The target is a ribbon-helix-helix domain-containing protein from Alphaproteobacteria: MDQVAFDPTVRKRSVTIAGHRTSVSLEEPFWDALKDLAKARGQSVNDMVTEIDAGRSGNLSSAIRIKVLEAYREAPSYKESRRRVG

The starting binder is an antibody Fv: VH: EVQLLESGGGLVQPGGSLRLSCAASGFTFSDYLMSWVRQAPGKGLEWVSSIGSRGYFKYYADSVKGRFTISRDNSKNTLYLQMNSLRAEDTAVYYCARGADLDDDSPGGFEVWGQGTTVTVSS VL: QAVLTQPASLSASPGASASLTCTLRSGISVGSYHIYWYQQKPGSPPQYLLRYKSDSDKQQGSGVPSRFSGSKDASANAGILLISGLQSEDEADYYCMIVHETDFVFGGGTKLTVL

This is the structural model for those sequences.
Amino acid sequence: MDQVAFDPTVRKRSVTIAGHRTSVSLEEPFWDALKDLAKARGQSVNDMVTEIDAGRSGNLSSAIRIKVLEAYREAPSYKESRRRVG
Amino acid sequence: EVQLLESGGGLVQPGGSLRLSCAASGFTFSDYLMSWVRQAPGKGLEWVSSIGSRGYFKYYADSVKGRFTISRDNSKNTLYLQMNSLRAEDTAVYYCARGADLDDDSPGGFEVWGQGTTVTVSS
Amino acid sequence: QAVLTQPASLSASPGASASLTCTLRSGISVGSYHIYWYQQKPGSPPQYLLRYKSDSDKQQGSGVPSRFSGSKDASANAGILLISGLQSEDEADYYCMIVHETDFVFGGGTKLTVL
Repeated sequence: MDQVAFDPTVRKRSVTIAGHRTSVSLEEPFWDALKDLAKARGQSVNDMVTEIDAGRSGNLSSAIRIKVLEAYREAPSYKESRRRVG
Repeated sequence: EVQLLESGGGLVQPGGSLRLSCAASGFTFSDYLMSWVRQAPGKGLEWVSSIGSRGYFKYYADSVKGRFTISRDNSKNTLYLQMNSLRAEDTAVYYCARGADLDDDSPGGFEVWGQGTTVTVSS
Repeated sequence: QAVLTQPASLSASPGASASLTCTLRSGISVGSYHIYWYQQKPGSPPQYLLRYKSDSDKQQGSGVPSRFSGSKDASANAGILLISGLQSEDEADYYCMIVHETDFVFGGGTKLTVL
């Protein structure tokens, strides 16, 4: 994992869900990770956000952060870091 | 000019290790998903591993999980593949490939390829 | 069952058209995927040709002639690469690819011979 300082600034981002523009408020690292996750799964960001929106029970920005966290914890890079012993 | 240049291939015995490098130039390396794709002699293409543009996510083919580790150094515009516990079936030309642009709305495929570096695993 | 299946070889005459198929296994639908196509000539790395999901969501590779085009045959669960006006330089290996879950999956490739 890079040691670059994370930008904690929450910014509004425009997304399209089922043909309607809306906005989500995300910190830059979560926005970058969402984009990266979408690309790794062969999806557009709008497609991924649409899927997240359809399955959520809370606000959309929180659902996105949770999705990114879940994907990060399940990725081999996360599992490799947790297993690292001397 | 956009370029990817692989290096680090060679002859190695089974069980050995090798580290491949891919030097990128002519584009903003940190914006792209990067991948390794291999091709055994006389065979088709096989995806090996991908790493997200920011390094948040790494993915591996089942055939290499636990043996290969993909990494990148965005400050050096370099992609790496650490290959451990090498087997005869890992013998192939290994290509570095540039995947999707982080800032592009469209999903991307492997639009830029290097010339490849040859790995031979032989007793 | 392999995720993508391509015929091992195909022959066609100069000036004719060739239709190369990339069939997805049962359980996944071609309609859901971007189908990527690559050309590879002996001794060279693969080269990107095009991507196709639908007529409104497709991309031609840089410098790739318009005689290369993509489509889908939903009844066969297959992506199609059409090469019209075949030329001798089109003789090559052709691979399809999809991103399935987190894997970039290639088909086995088709050797196109232009006779």

The site is largely helical, running from acidic E28, D32 and D36 through basic K39 and small, nonpolar A40 to N46, with A71, Y72 and S77 also contributing. Binder residues carry VH or VL, target residues have no prefix, and numbering is sequential along each chain. All structures and binding effects here are computed, not measured. Each candidate is compared with the baseline, the best design so far.

## Candidate 1

Problem: What does VH S53N, in CDR-H2, do to binding?

Solution: It is predicted to impair binding. The serine hydrogen-bonds to D36 through both backbone and side chain, whereas the asparagine variant cannot be placed reliably. The larger amide may not fit.

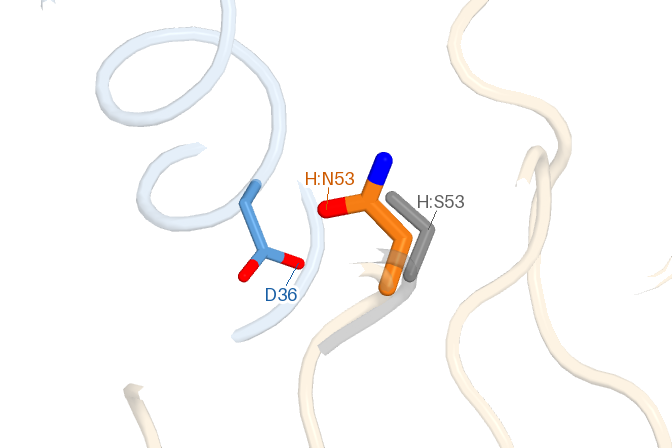
VH S53N beside D36, with the old side chain gray, the new one orange and the target blue. The close-ups each come from a single predicted structure, whose polar contacts are dashed; the text goes by what most predictions agree on, which may be fewer bonds.

## Candidate 2

Problem: How does arginine fare there, in VH S53R?

Solution: It comes out behind in the prediction, with no dependable binding geometry. Although arginine could pair with D36, serine's compact hydrogen bonding seems to matter more than opposite charge.

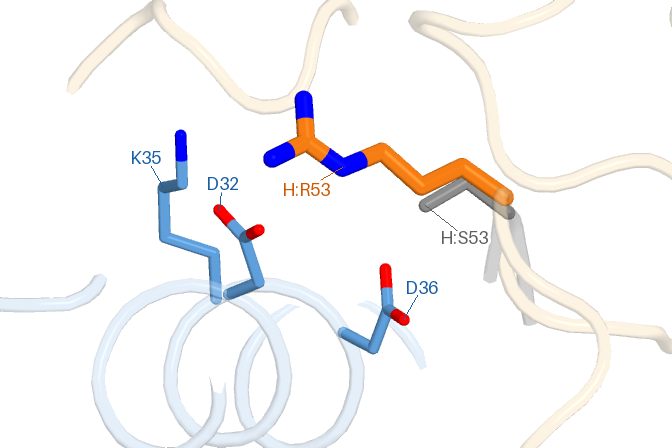
VH S53R with target D32, K35 and D36.

## Candidate 3

Problem: What follows from combining VH Y32E in CDR-H1 with VL E101N in CDR-L3?

Solution: The pair is predicted to bind more tightly and becomes the baseline. VH Y32 has no lasting contact, but its replacement forms a salt bridge with K39. VL 101 stays peripheral, grazing A40 as well as R41.

The binder also shifts: VH R54 settles against P29 and D32, while packing is lost between VH Y56 and D32, VH A100 and K39, and VH L102 and D36. The salt bridge is a plausible cause, though this candidate isolates neither change.

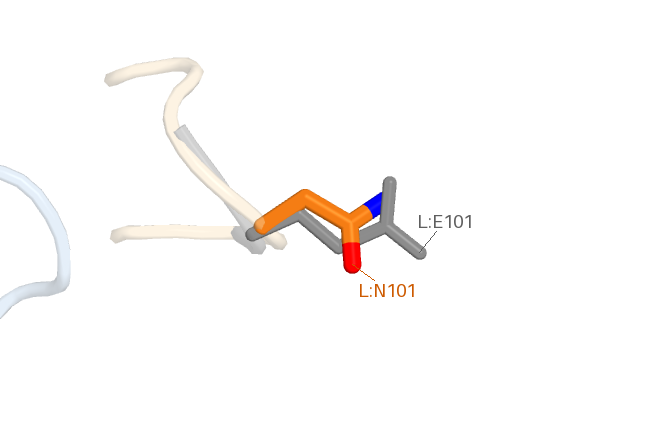
VL E101N, with no target residue near enough to draw.

## Candidate 4

Problem: What is the effect of VH L33P in CDR-H1?

Solution: Predicted binding is much weaker. Leucine rests against K39 and A40, and with proline no convincing complex emerges. Proline probably sacrifices that packing and distorts the backbone.

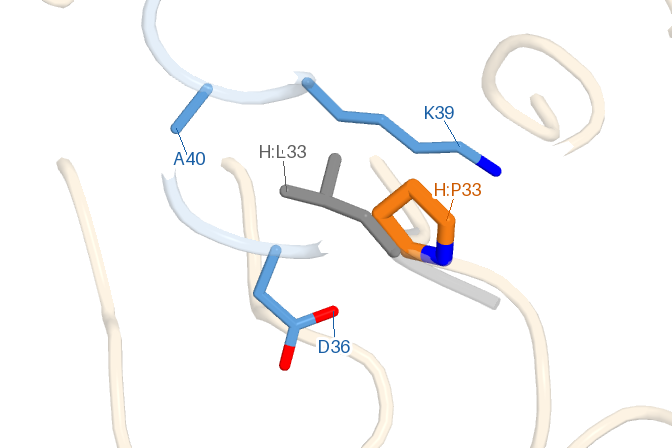
VH L33P, overlaid on the earlier pose, with D36, K39 and A40.

## Candidate 5

Problem: How does VH F57R, in CDR-H2, compare?

Solution: It falls far behind in the prediction. Phenylalanine lies against A33, D36, L37, A71 and Y72, while arginine leaves the binder's placement uncertain. This mostly nonpolar patch likely suits a ring better than a charge.

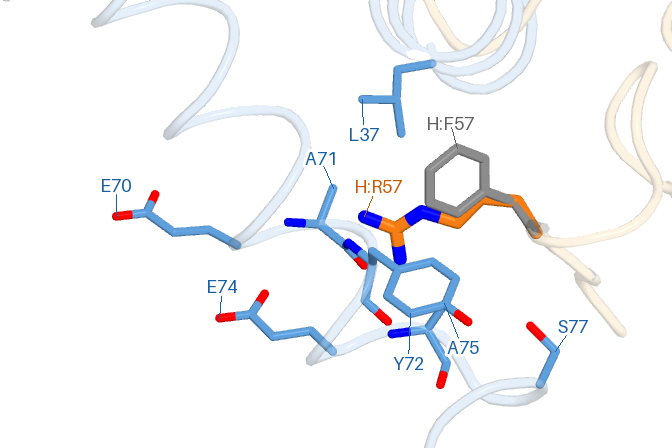
VH F57R, overlaid on the earlier pose, with neighbours including L37, A71 and Y72.

## Candidate 6

Problem: What happens when VH S53K accompanies VH S106I in CDR-H3?

Solution: Together they are predicted to impair binding severely. In the baseline, VH S53 bonds to D36 and VH S106 only brushes S44; the variant has no reliable pose. The earlier replacements of VH S53 make lysine a suspect, but isoleucine may contribute.

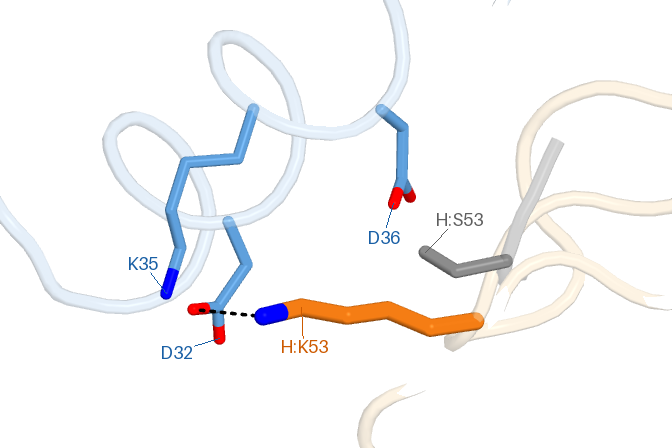
VH S53K with target D32, K35 and D36.

## Candidate 7

Problem: Where does VH A100P, in CDR-H3, leave the design?

Solution: It ends far behind in the prediction, without a trustworthy orientation. The alanine's backbone hydrogen-bonds to K39. Proline restricts backbone angles and lacks an amide hydrogen, so it may disrupt this arrangement.

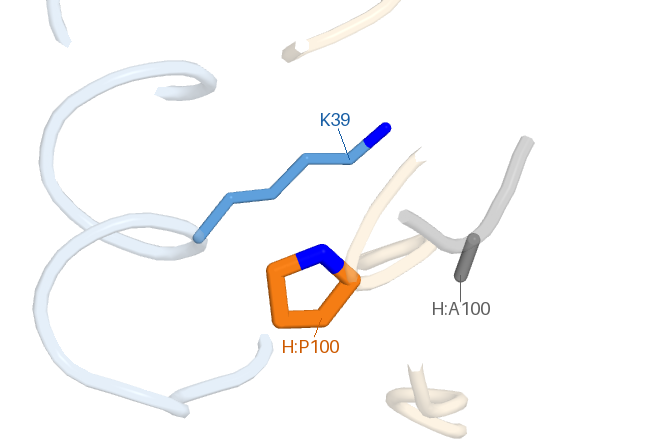
VH A100P, overlaid on the earlier pose, with K39.

## Candidate 8

Problem: What do VH G108E in CDR-H3 and VL V99I in CDR-L3 do together?

Solution: This candidate is predicted to bind far more weakly. VH G108 skims K39 and G42, and VL V99 sits against R41 and G42. The variant cannot be positioned with confidence. Both changes add bulk, suggesting crowding, but either could be responsible.

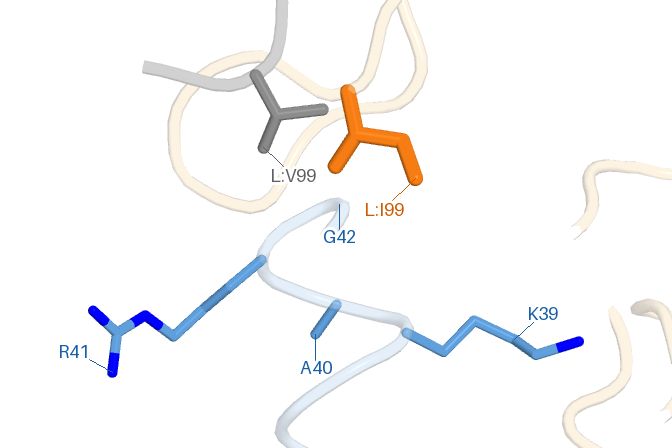
VL V99I with target K39, A40, R41 and G42.

## Candidate 9

Problem: How does VH K58T, in CDR-H2, affect binding?

Solution: The prediction is about level, so the baseline stays. Lysine leans on S77, while threonine only grazes P76 and S77. That packing apparently contributes little.

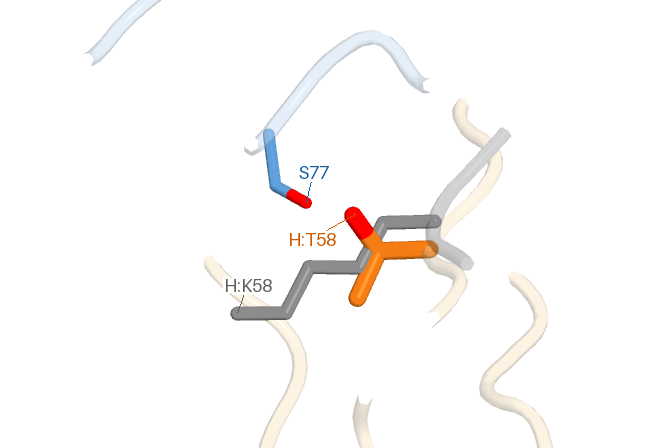
VH K58T beside target S77.

## Candidate 10

Problem: What comes of VH L33Y in CDR-H1?

Solution: It is predicted to improve binding and is carried forward. Tyrosine keeps leucine's packing against K39 and A40 and also reaches D36. Its broad ring probably covers more of the helix face.

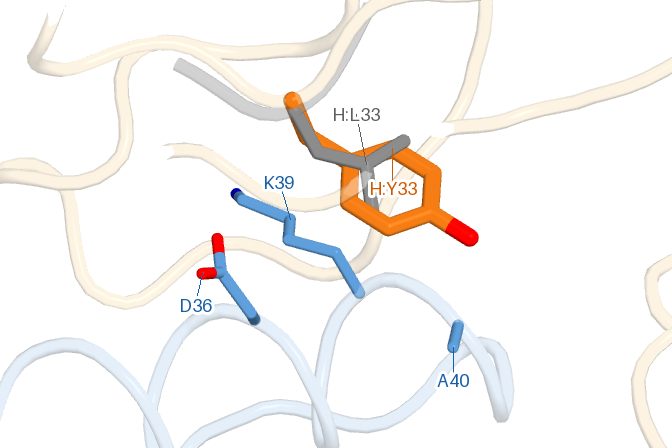
VH L33Y with target D36, K39 and A40.

## Candidate 11

Problem: What if VL N101E restores the original CDR-L3 glutamate?

Solution: Predicted binding is essentially unchanged, and VL N101 stays. In this baseline the asparagine has no persistent contact, and glutamate merely brushes A40 and R41. This suggests that VH Y32E supplies the gain in candidate 3.

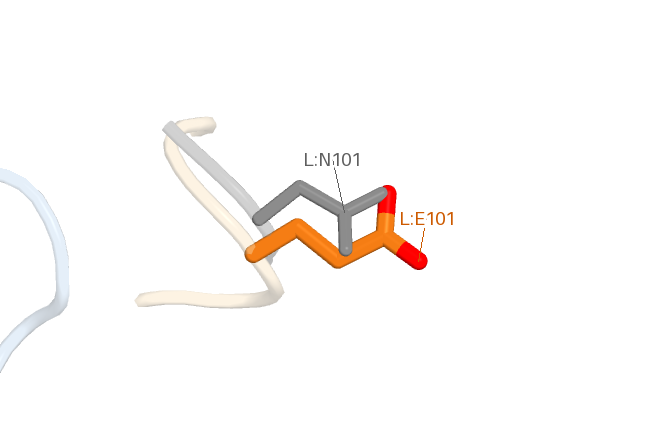
VL N101E, with no target residue within drawing range.

## Candidate 12

Problem: How does the design respond to VH R54T in CDR-H2?

Solution: It is predicted to bind much more weakly. Arginine lies along P29 and D32 and forms a salt bridge with the latter; threonine yields no credible pose. Short and neutral, it presumably cannot replace either role.

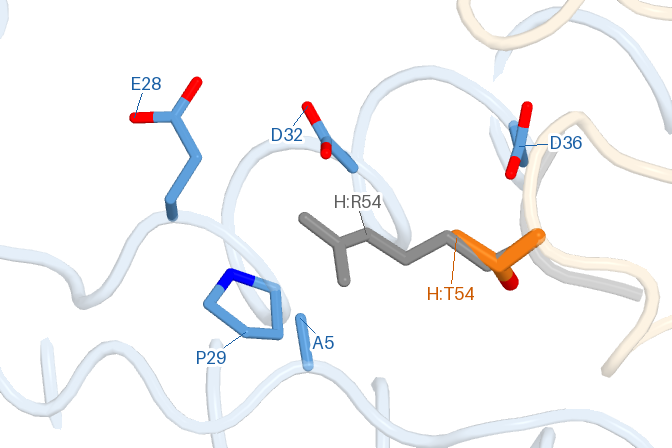
VH R54T, overlaid on the earlier pose, with neighbours including E28, P29 and D32.

## Candidate 13

Problem: What does VH D105G do in CDR-H3?

Solution: It comes out behind in the prediction. Aspartate hydrogen-bonds to N46 and the backbone of V45, whereas glycine scarcely reaches S44 and V45. Elsewhere, VH D101 gains a salt bridge with K39 and VH P107 meets S44, but these apparently do not compensate.

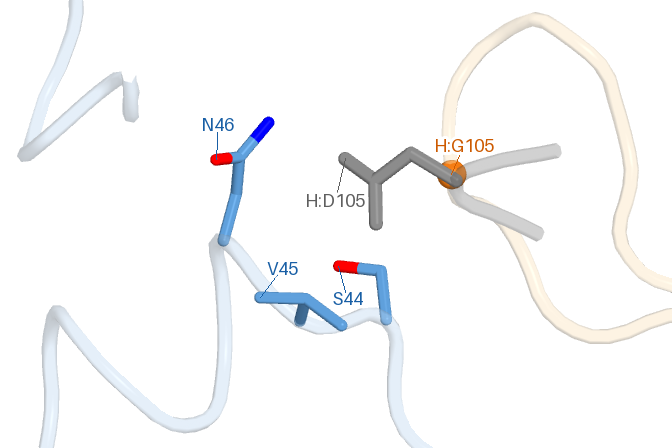
VH D105G with target S44, V45 and N46.

## Candidate 14

Problem: What results from reversing a CDR-H1 charge with VH D31K?

Solution: It comes out ahead in the prediction and becomes the baseline. Aspartate makes no stable contact, while lysine forms salt bridges with E28 and D32. A long, positive side chain likely complements this acidic patch.

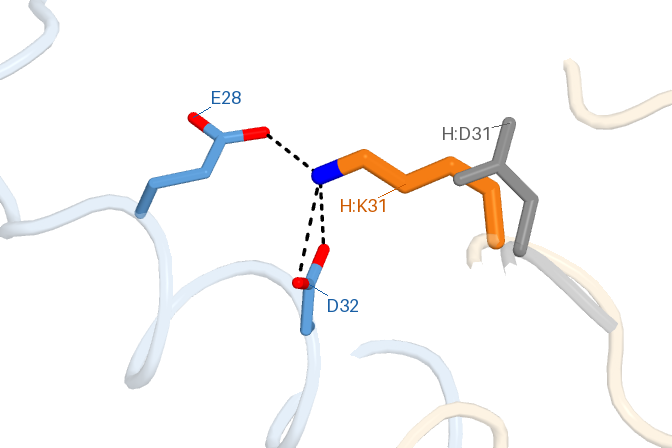
VH D31K with target E28 and D32.

## Candidate 15

Problem: How do VH Y56M in CDR-H2 and VL N101D in CDR-L3 fare together?

Solution: They roughly tie with the baseline in the prediction and are not kept. Methionine preserves tyrosine's packing against Y72 and its backbone hydrogen bond to S77, so the ring seems dispensable. VL 101 still only skirts A40 and R41. Added contacts, VH K58 with S77 and VH D105 with the V45 backbone, bring no evident advantage.

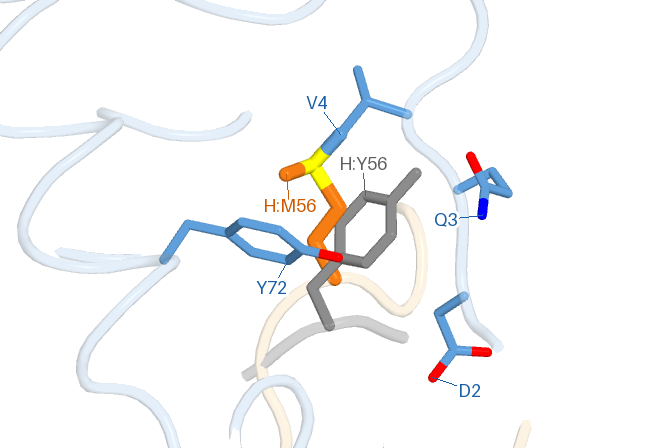
VH Y56M with target D2, Q3, V4 and Y72.

## Candidate 16

Problem: What is the effect of VL K53H in CDR-L2?

Solution: Predicted binding holds about steady, and the baseline stays. Neither side chain consistently engages the target, which probably explains the result.

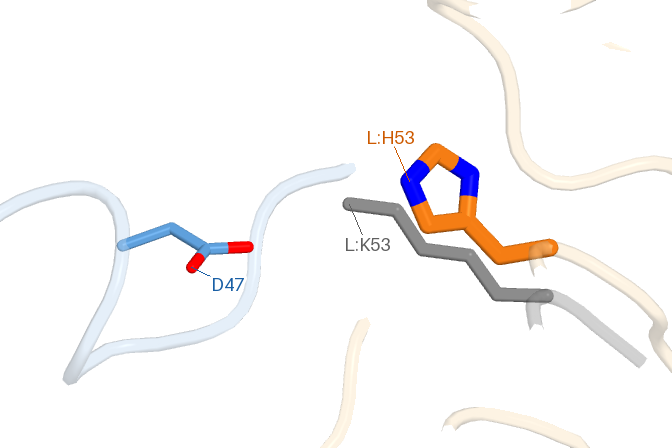
VL K53H with target D47.

## Candidate 17

Problem: How does VH G52N, in CDR-H2, compare?

Solution: It is predicted to impair binding greatly. Glycine makes only glancing contact with D36, and the asparagine variant has no well-defined placement. That contact alone does not explain the loss; a side chain may crowd the interface or strain the loop.

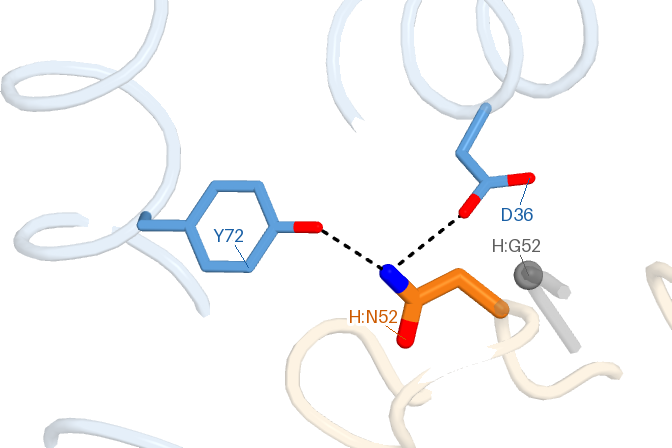
VH G52N with target D36 and Y72.

## What the target wants

The best design is candidate 14, carrying VH D31K, VH Y32E, VH L33Y and VL E101N: VH: EVQLLESGGGLVQPGGSLRLSCAASGFTFSKEYMSWVRQAPGKGLEWVSSIGSRGYFKYYADSVKGRFTISRDNSKNTLYLQMNSLRAEDTAVYYCARGADLDDDSPGGFEVWGQGTTVTVSS VL: QAVLTQPASLSASPGASASLTCTLRSGISVGSYHIYWYQQKPGSPPQYLLRYKSDSDKQQGSGVPSRFSGSKDASANAGILLISGLQSEDEADYYCMIVHNTDFVFGGGTKLTVL

It comes out far ahead of the start in the prediction, with moderate confidence in the modelled interface.

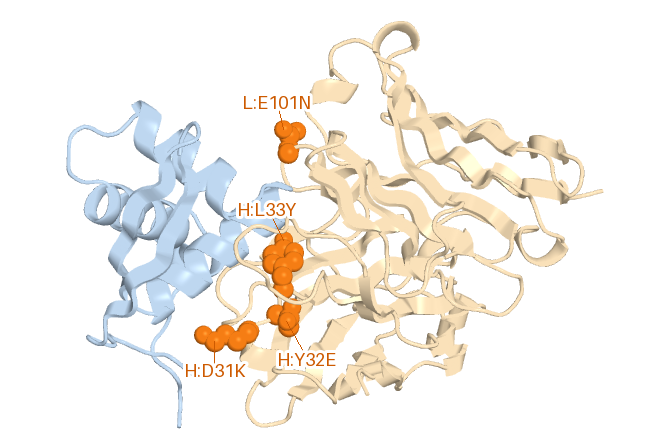
The final complex, with the target pale blue, the binder pale orange and changed side chains as orange spheres.

The predictions favor long, positive side chains at VH 31 and VH 54 facing the acidic patch around D32, and aromatic rings at VH 33 over D36, K39 and A40 and at VH 57 against the nonpolar patch. They favor hydrogen bonding from serine at VH 53 to D36 and from aspartate at VH 105 to N46. Glutamate at VH 32 appears useful, although its salt bridge with K39 is not among the final model's main contacts.

VH 56, VH 58, VL 53 and VL 101 tolerate the replacements tried. The predictions argue against larger residues at VH 52 or VH 53, proline at VH 33 or VH 100, arginine at VH 57, trimming VH R54 or VH D105, and enlarging VH 108 and VL 99 together.